Client: Which surface of the target, coactosin-like protein, does this nanobody cover?

Consultant: A patch spanning a helix, a strand and nearby acidic loops. All structures and binding outcomes here come from computation, not experiment.

Client: The target is: MVAVDRDGLFSAYEAVRDDKTEEEWALFGYDDSNTVVHLKSGSQYDDFLTELKDEERCYAYLRIQSGDELSKRAKFVFVAWIGENVSGMKKAKVGTDKSSVKAVLKNFAIEISTGEKHELELEEVRAAVRKAGGANYGTGQ

The starting nanobody is: DVQLVESGGGLVQPGGSLRLSCAASESIFSGYTMAWYRQGPGEQRELVAVIYSGGLTRYADSVKGRFTISRDNAKNMVYLLMSNLRPEDTAVYYCNRQNRGPWGQGTQVTVSS

This is the structural model for those sequences.
């Protein structure tokens, strides 16, 4: 079971959820003792994308505006980022560790696990959030 | 890879005060959580205080009420004001981005009885 700085993670998570803060995303990662800690938060989505490195693994909690002009609302997204150059052992460890991270970062609409920045472009994430919100075109059932 | 430079340590009597400083390049301070750690003789490095990007702070129980962490993002500085120092506070103090390399040389604080 991975060690997690629960107080640090929860504080950053609550700040992202709080409508009164400007924090729109929070980044979490492994410290040198392999404890998952809060690293950085920010308000600009492009800044979040620049933090994602092919050599690193990390987790994120994102605030995403979703809906049409008349019913916009915040939705929250959990991300497990696994850079393409991360060792196989570290990649496998993310798969087992993320449950411990999600135990603190509990409330989100969707989870995205990826090493491809394209999947985390803002419009791609918004589309994924809308799809999870229940439109079931194509089956009609 | 950014260097972190700690300063402000020294020899002080029990009950005394010191202010530690941590300087880093401009590129790493905005938005980051920063922390102070200490390592006493024969001990593992332990977390002392945390300051989040939004300014919220957290302290180890052993230093609550005696130490204050603060930051000045415009100067890329983090500070640790230590009051009512005790012999058990003797350690090398480091600042860091949440226990992730690289580490600076640290600054020695010695509280002699």
């Amino acid at each position: 079971m991975v060690a997690v700085d629960r107080d640090g993670l929860f504080s950053a998570y609550e700040a992202v959820r709080d409508d009164k803060t400007e924090e729109e995303w929070a980044l979490f990662g492994y410290d040198d003792s392999n404890t998952v800690v809060h690293l950085k938060s920010g308000s600009q989505y492009d800044d979040f994308l620049t933090e994602l490195k092919d050599e690193e693994r990390c987790y994120a909690y994102l605030r995403i505006q979703s809906g049409d002009e008349l019913s916009k609302r915040a939705k929250f997204v959990f991300v497990a980022w696994i850079g393409e150059n991360v060792s196989g052992m570290k990649k496998a460890k993310v798969g087992t560790d993320k449950s411990s991270v999600k135990a603190v970062l509990k409330n989100f609409a969707i989870e995205i696990s990826t090493g491809e920045k394209h999947e985390l472009e803002l419009e791609e994430v918004r589309a994924a959030v809308r799809k999870a919100g229940g439109a079931n075109y194509g089956t009609g059932q | 890879d950014v260097q972190l430079v700690e300063s402000g340590g020294g020899l002080v009597q029990p009950g005394g005060s010191l202010r530690l400083s941590c300087a880093a390049s401009e590129s790493i301070f905005s938005g980051y959580t920063m922390a102070w750690y200490r390592q006493g003789p024969g001990e593992q490095r332990e977390l002392v205080a945390v300051i989040y990007s939004g300014g919220l702070t957290r302290y180890a129980d052993s230093v609550k009420g005696r130490f204050t962490i603060s930051r000045d993002n415009a100067k890329n500085m983090v500070y640790l004001l230590m009051s009512n120092l005790r012999p058990e506070d003797t350690a090398v103090y480091y600042c860091n981005r949440q226990n992730r390399g690289p580490w600076g040389q640290g600054t020695q604080v010695t509280v002699s009885s």

Numbering is sequential along each chain, with no antibody scheme. Substitutions are always in the binder, and the baseline is the best design so far.

The first mutant has S to W at position 30 and Y to N at 32, in CDR1. S30 grazes target K40, while Y32 packs against it. Would this disrupt binding?

Consultant: Yes, predicted binding suffers badly, with no reliable pose. Losing the ring against lysine's long chain may contribute.

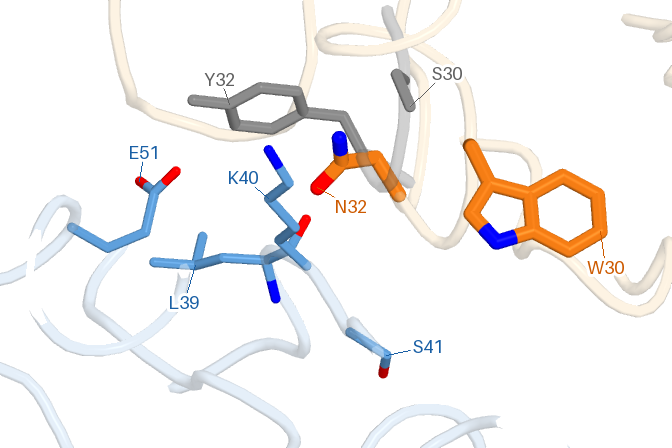
Y to N at 32 and S to W at 30 near target K40 and S41, with old side chains gray, new ones orange and target residues blue. The close-ups each come from a single predicted structure, whose polar contacts are dashed; the text follows the consensus of the predictions, so the two can differ.

Client: Take G to L at 31 and Y to F at 32. G31 hydrogen-bonds to target S41, backbone to backbone. Is less affinity retained?

Consultant: Yes, far less is predicted, and placement is uncertain. The ring survives, so the lost hydroxyl or leucine's bulk may matter.

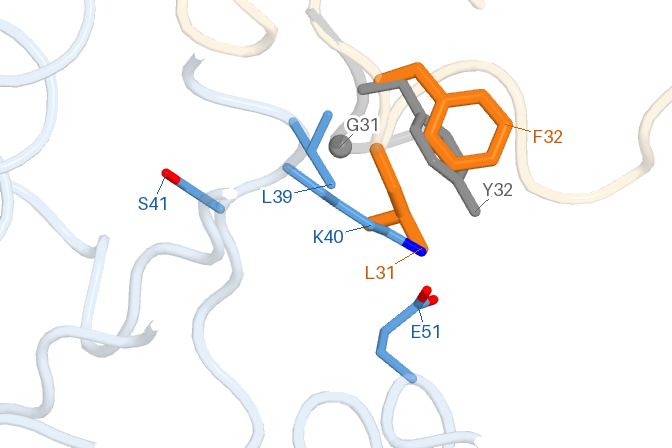
G to L at 31 and Y to F at 32, overlaid on the earlier pose near target K40 and S41.

Client: Predict the consequence of R to K at 58 in CDR2, with Q to R at 98 and N to S at 99 in CDR3. R58 salt-bridges target D5, Q98 bonds to target H38's backbone, and N99 to target D31, D32 and S33.

Consultant: Probably no change in engagement. K58 pairs with target D5 and D7, and R98 with target D5 and D31, but S99 merely packs. New salt bridges may offset lost hydrogen bonds.

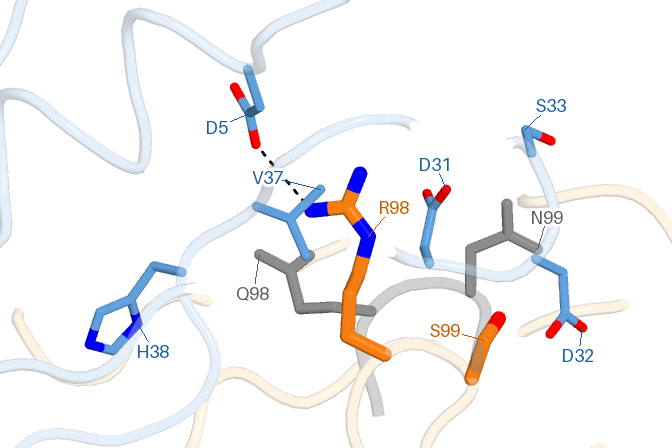
Q to R at 98 and N to S at 99 near target D5, D31 and D32.

Client: Would T to A at 33, L to W at 56 and Q to K at 98 disrupt binding? T33 bonds to target H38 and L39; L56 brushes target S11.

Consultant: Yes, severely in the prediction, leaving no trustworthy pose. Alanine lacks threonine's hydrogen-bonding hydroxyl, one possible cause.

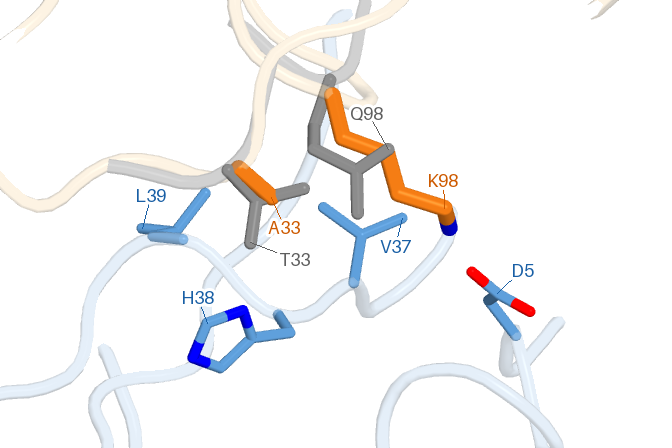
Q to K at 98 and T to A at 33, overlaid on the earlier pose near target V37 and H38.

Client: Does L to Y at 56 with R to Y at 100 lower affinity? R100 bonds to target Y30's backbone and rests on target D31 and L39.

Consultant: Yes, predicted affinity falls sharply, without a settled pose. Removing positive charge beside an acidic loop may hurt.

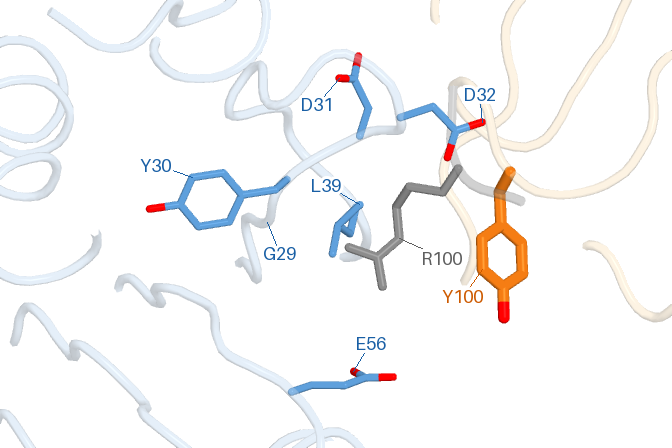
R to Y at 100 near target Y30, D31 and L39.

Client: What follows from Y to L at 32 and T to W at 33, which meet target H38 through K40?

Consultant: Probably much weaker engagement, with no dependable placement. Tryptophan may be too large beside the strand.

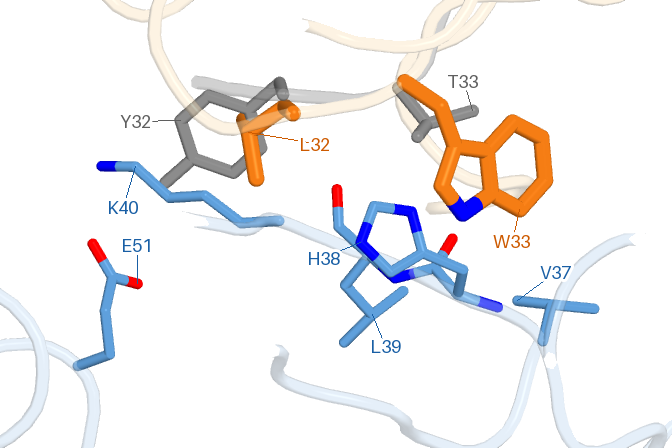
T to W at 33 and Y to L at 32, overlaid on the earlier pose near target H38 and K40.

Client: Would G to D at 31 and G to A at 54 disrupt binding? The glycines respectively bond to target S41 and skim target E23.

Consultant: Yes, predicted binding weakens and the pose is doubtful. Aspartate may disturb the backbone pairing.

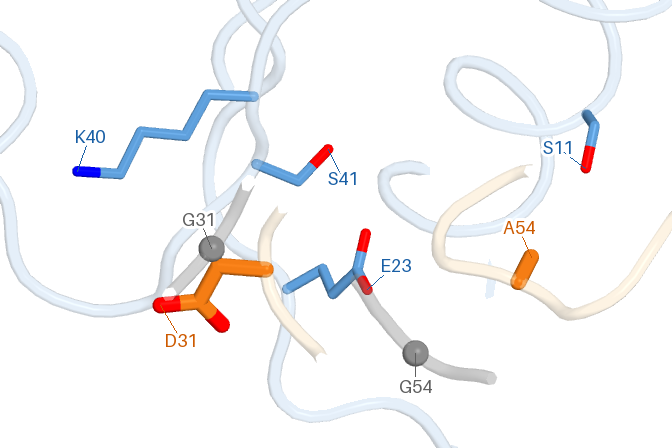
G to D at 31 and G to A at 54 near target S41 and E23.

Client: Does G to A at 31 with N to S at 99 retain less affinity? These contact the target's strand and acidic loop.

Consultant: Yes, much less is expected, with no credible pose. S99 is tolerated in the earlier triple mutant, so suspicion falls on even a methyl at 31.

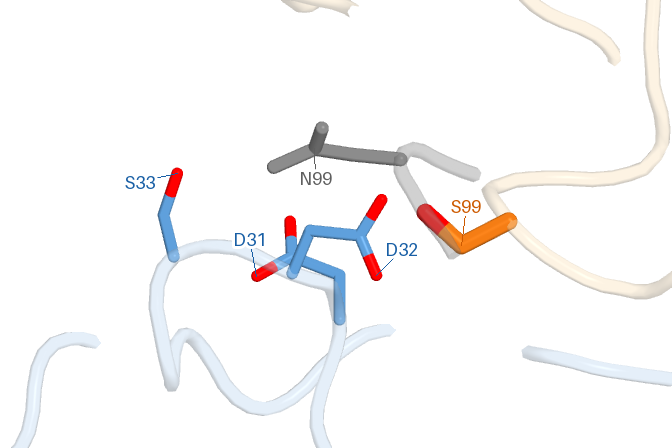
N to S at 99 near target D31, D32 and S33.

Client: Predict the effect of S to K at 53 and R to Y at 58. S53 bonds to target E23, and R58 pairs with target D5.

Consultant: Probably weaker engagement, with the pose unresolved. Tyrosine cannot supply that salt bridge.

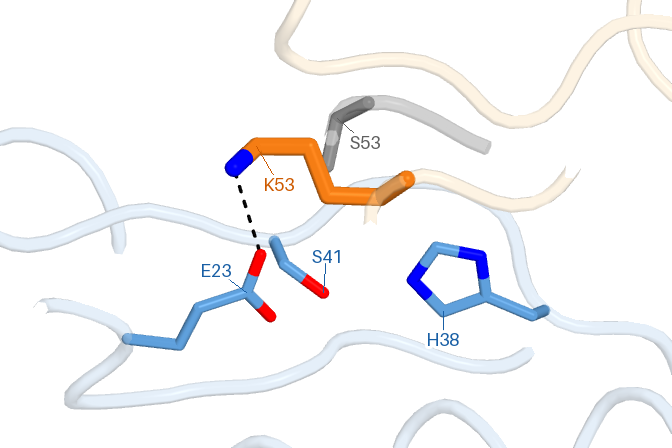
S to K at 53 near target E23, H38 and S41.

Client: Would G to L at 31, S to N at 53 and L to E at 56 disrupt binding? They adjoin target S41, E23 and S11 respectively.

Consultant: Yes, modelled binding drops and placement is unreliable. Glycine 31 is again lost, and glutamate may be repelled by the target's acids.

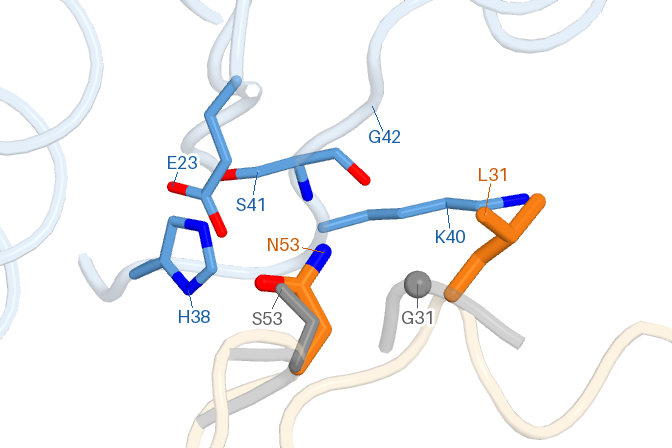
G to L at 31 and S to N at 53, overlaid on the earlier pose near target S41 and E23.

Client: Does Y to R at 32 with G to N at 101 reduce affinity? Y32 lies on target K40; G101's backbone bonds to target D32.

Consultant: Yes, greatly in the prediction, with no convincing pose. Arginine beside lysine could be repulsive.

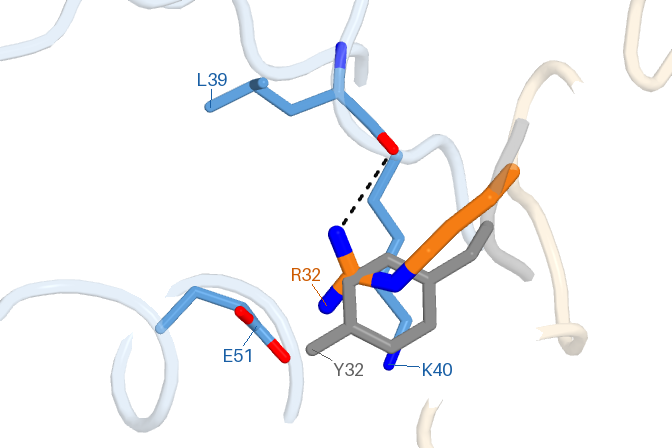
Y to R at 32 near target L39, K40 and E51.

Client: What follows from S to K at 30 and G to N at 54, which lightly touch target K40 and E23?

Consultant: Probably much stronger engagement, making this the baseline. K30 still only grazes target K40, but N54 hydrogen-bonds to target S11, and binder Y32 to target E51. These bonds may help, though neither substitution is isolated.

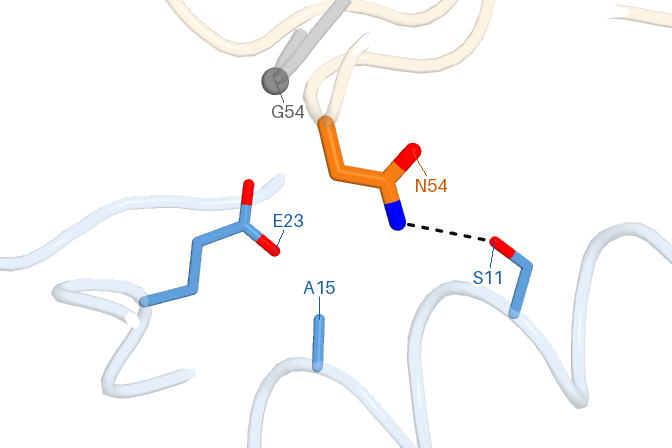
G to N at 54 near target S11, A15 and E23.

Client: Would T to S at 33 and Y to Q at 52 disrupt binding? T33 bonds to target H38 and L39; Y52 packs against target G8.

Consultant: No, predicted binding improves greatly, and both carry forward. Binder S33 keeps threonine's bonds and adds one to target H38's backbone. Q52 bonds to target G8's backbone and packs against target G8 and H38. Slimmer polar groups may fit better, although binder N99 loses some loop contacts.

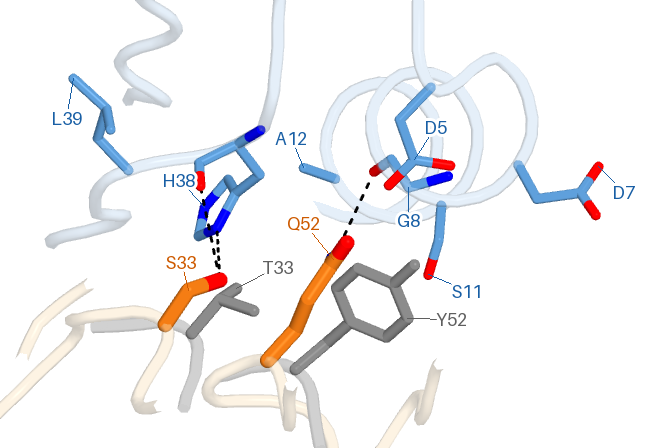
Y to Q at 52 and T to S at 33 near target G8, H38 and L39.

Client: Take S to H at 53, N to G at 54 and Q to L at 98. S53 now just brushes target E23, H38 and S41; N54 bonds to target S11, and Q98 to target H38's backbone. Is less affinity retained?

Consultant: No, more is predicted, so this becomes the baseline. H53 and L98 touch the target only lightly, and G54 has no lasting contact. Both hydrogen bonds vanish, so contacts don't explain the gain.

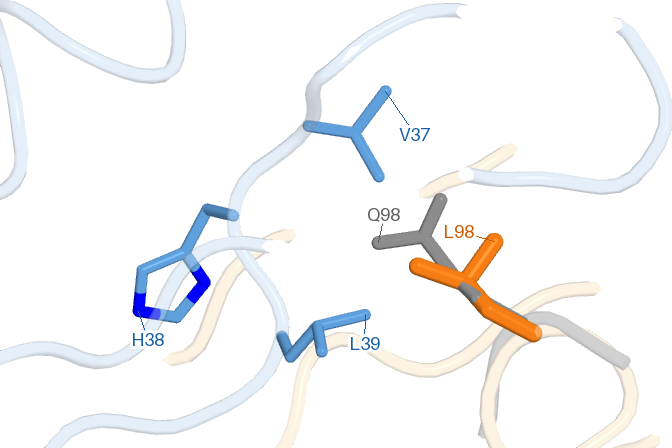
Q to L at 98 near target V37, H38 and L39.

Client: Predict the consequence of R to K at 58 and N to S at 99. R58 salt-bridges target D5 and packs on it and V37; N99 bonds to and packs on target D32.

Consultant: Probably weaker engagement. The salt bridge and hydrogen bond persist, but the smaller side chains lose their packing. The earlier mutant with this pair also has R98, which may compensate there.

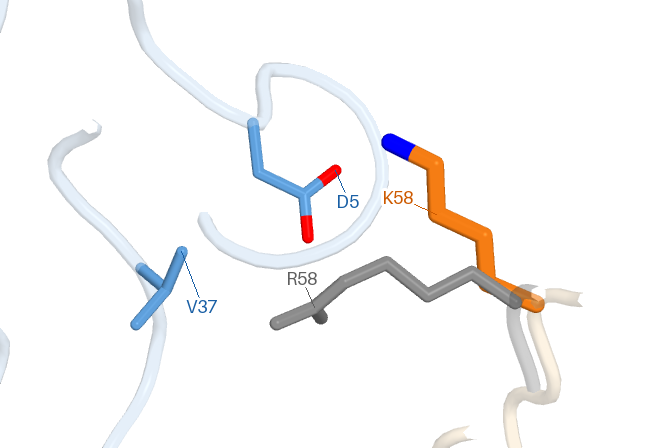
R to K at 58 near target D5 and V37.

Client: Which design is best overall, and what does this target want?

Consultant: The baseline with K30, S33, Q52, H53 and L98, confidently placed and predicted to bind far better than the start: DVQLVESGGGLVQPGGSLRLSCAASESIFKGYSMAWYRQGPGEQRELVAVIQHGGLTRYADSVKGRFTISRDNAKNMVYLLMSNLRPEDTAVYYCNRLNRGPWGQGTQVTVSS

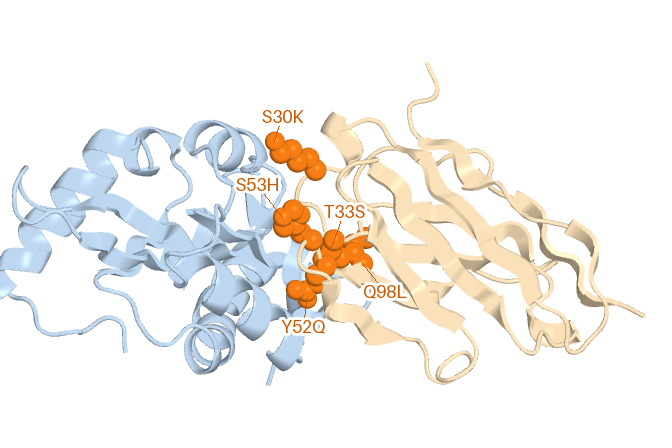
The final complex, target pale blue and binder pale orange, with side chains differing from the start as orange spheres.

Consultant: The predictions favor a CDR1 that pairs with the target's strand: glycine at 31 against S41, tyrosine at 32 reaching K40 and E51, and a small hydroxyl at 33 for H38. In CDR2, they favor glutamine at 52 against the target's helix, leucine at 56 on target D7, and arginine at 58 for target D5 and V37. In CDR3, asparagine at 99 meets target D32, and arginine at 100 rests on target L39.

They disfavor replacing binder G31 or Y32, bulk at 33, aromatics at 56, and shrinking 58 and 99 together. Because substitutions always come in groups, each single-position preference is an inference.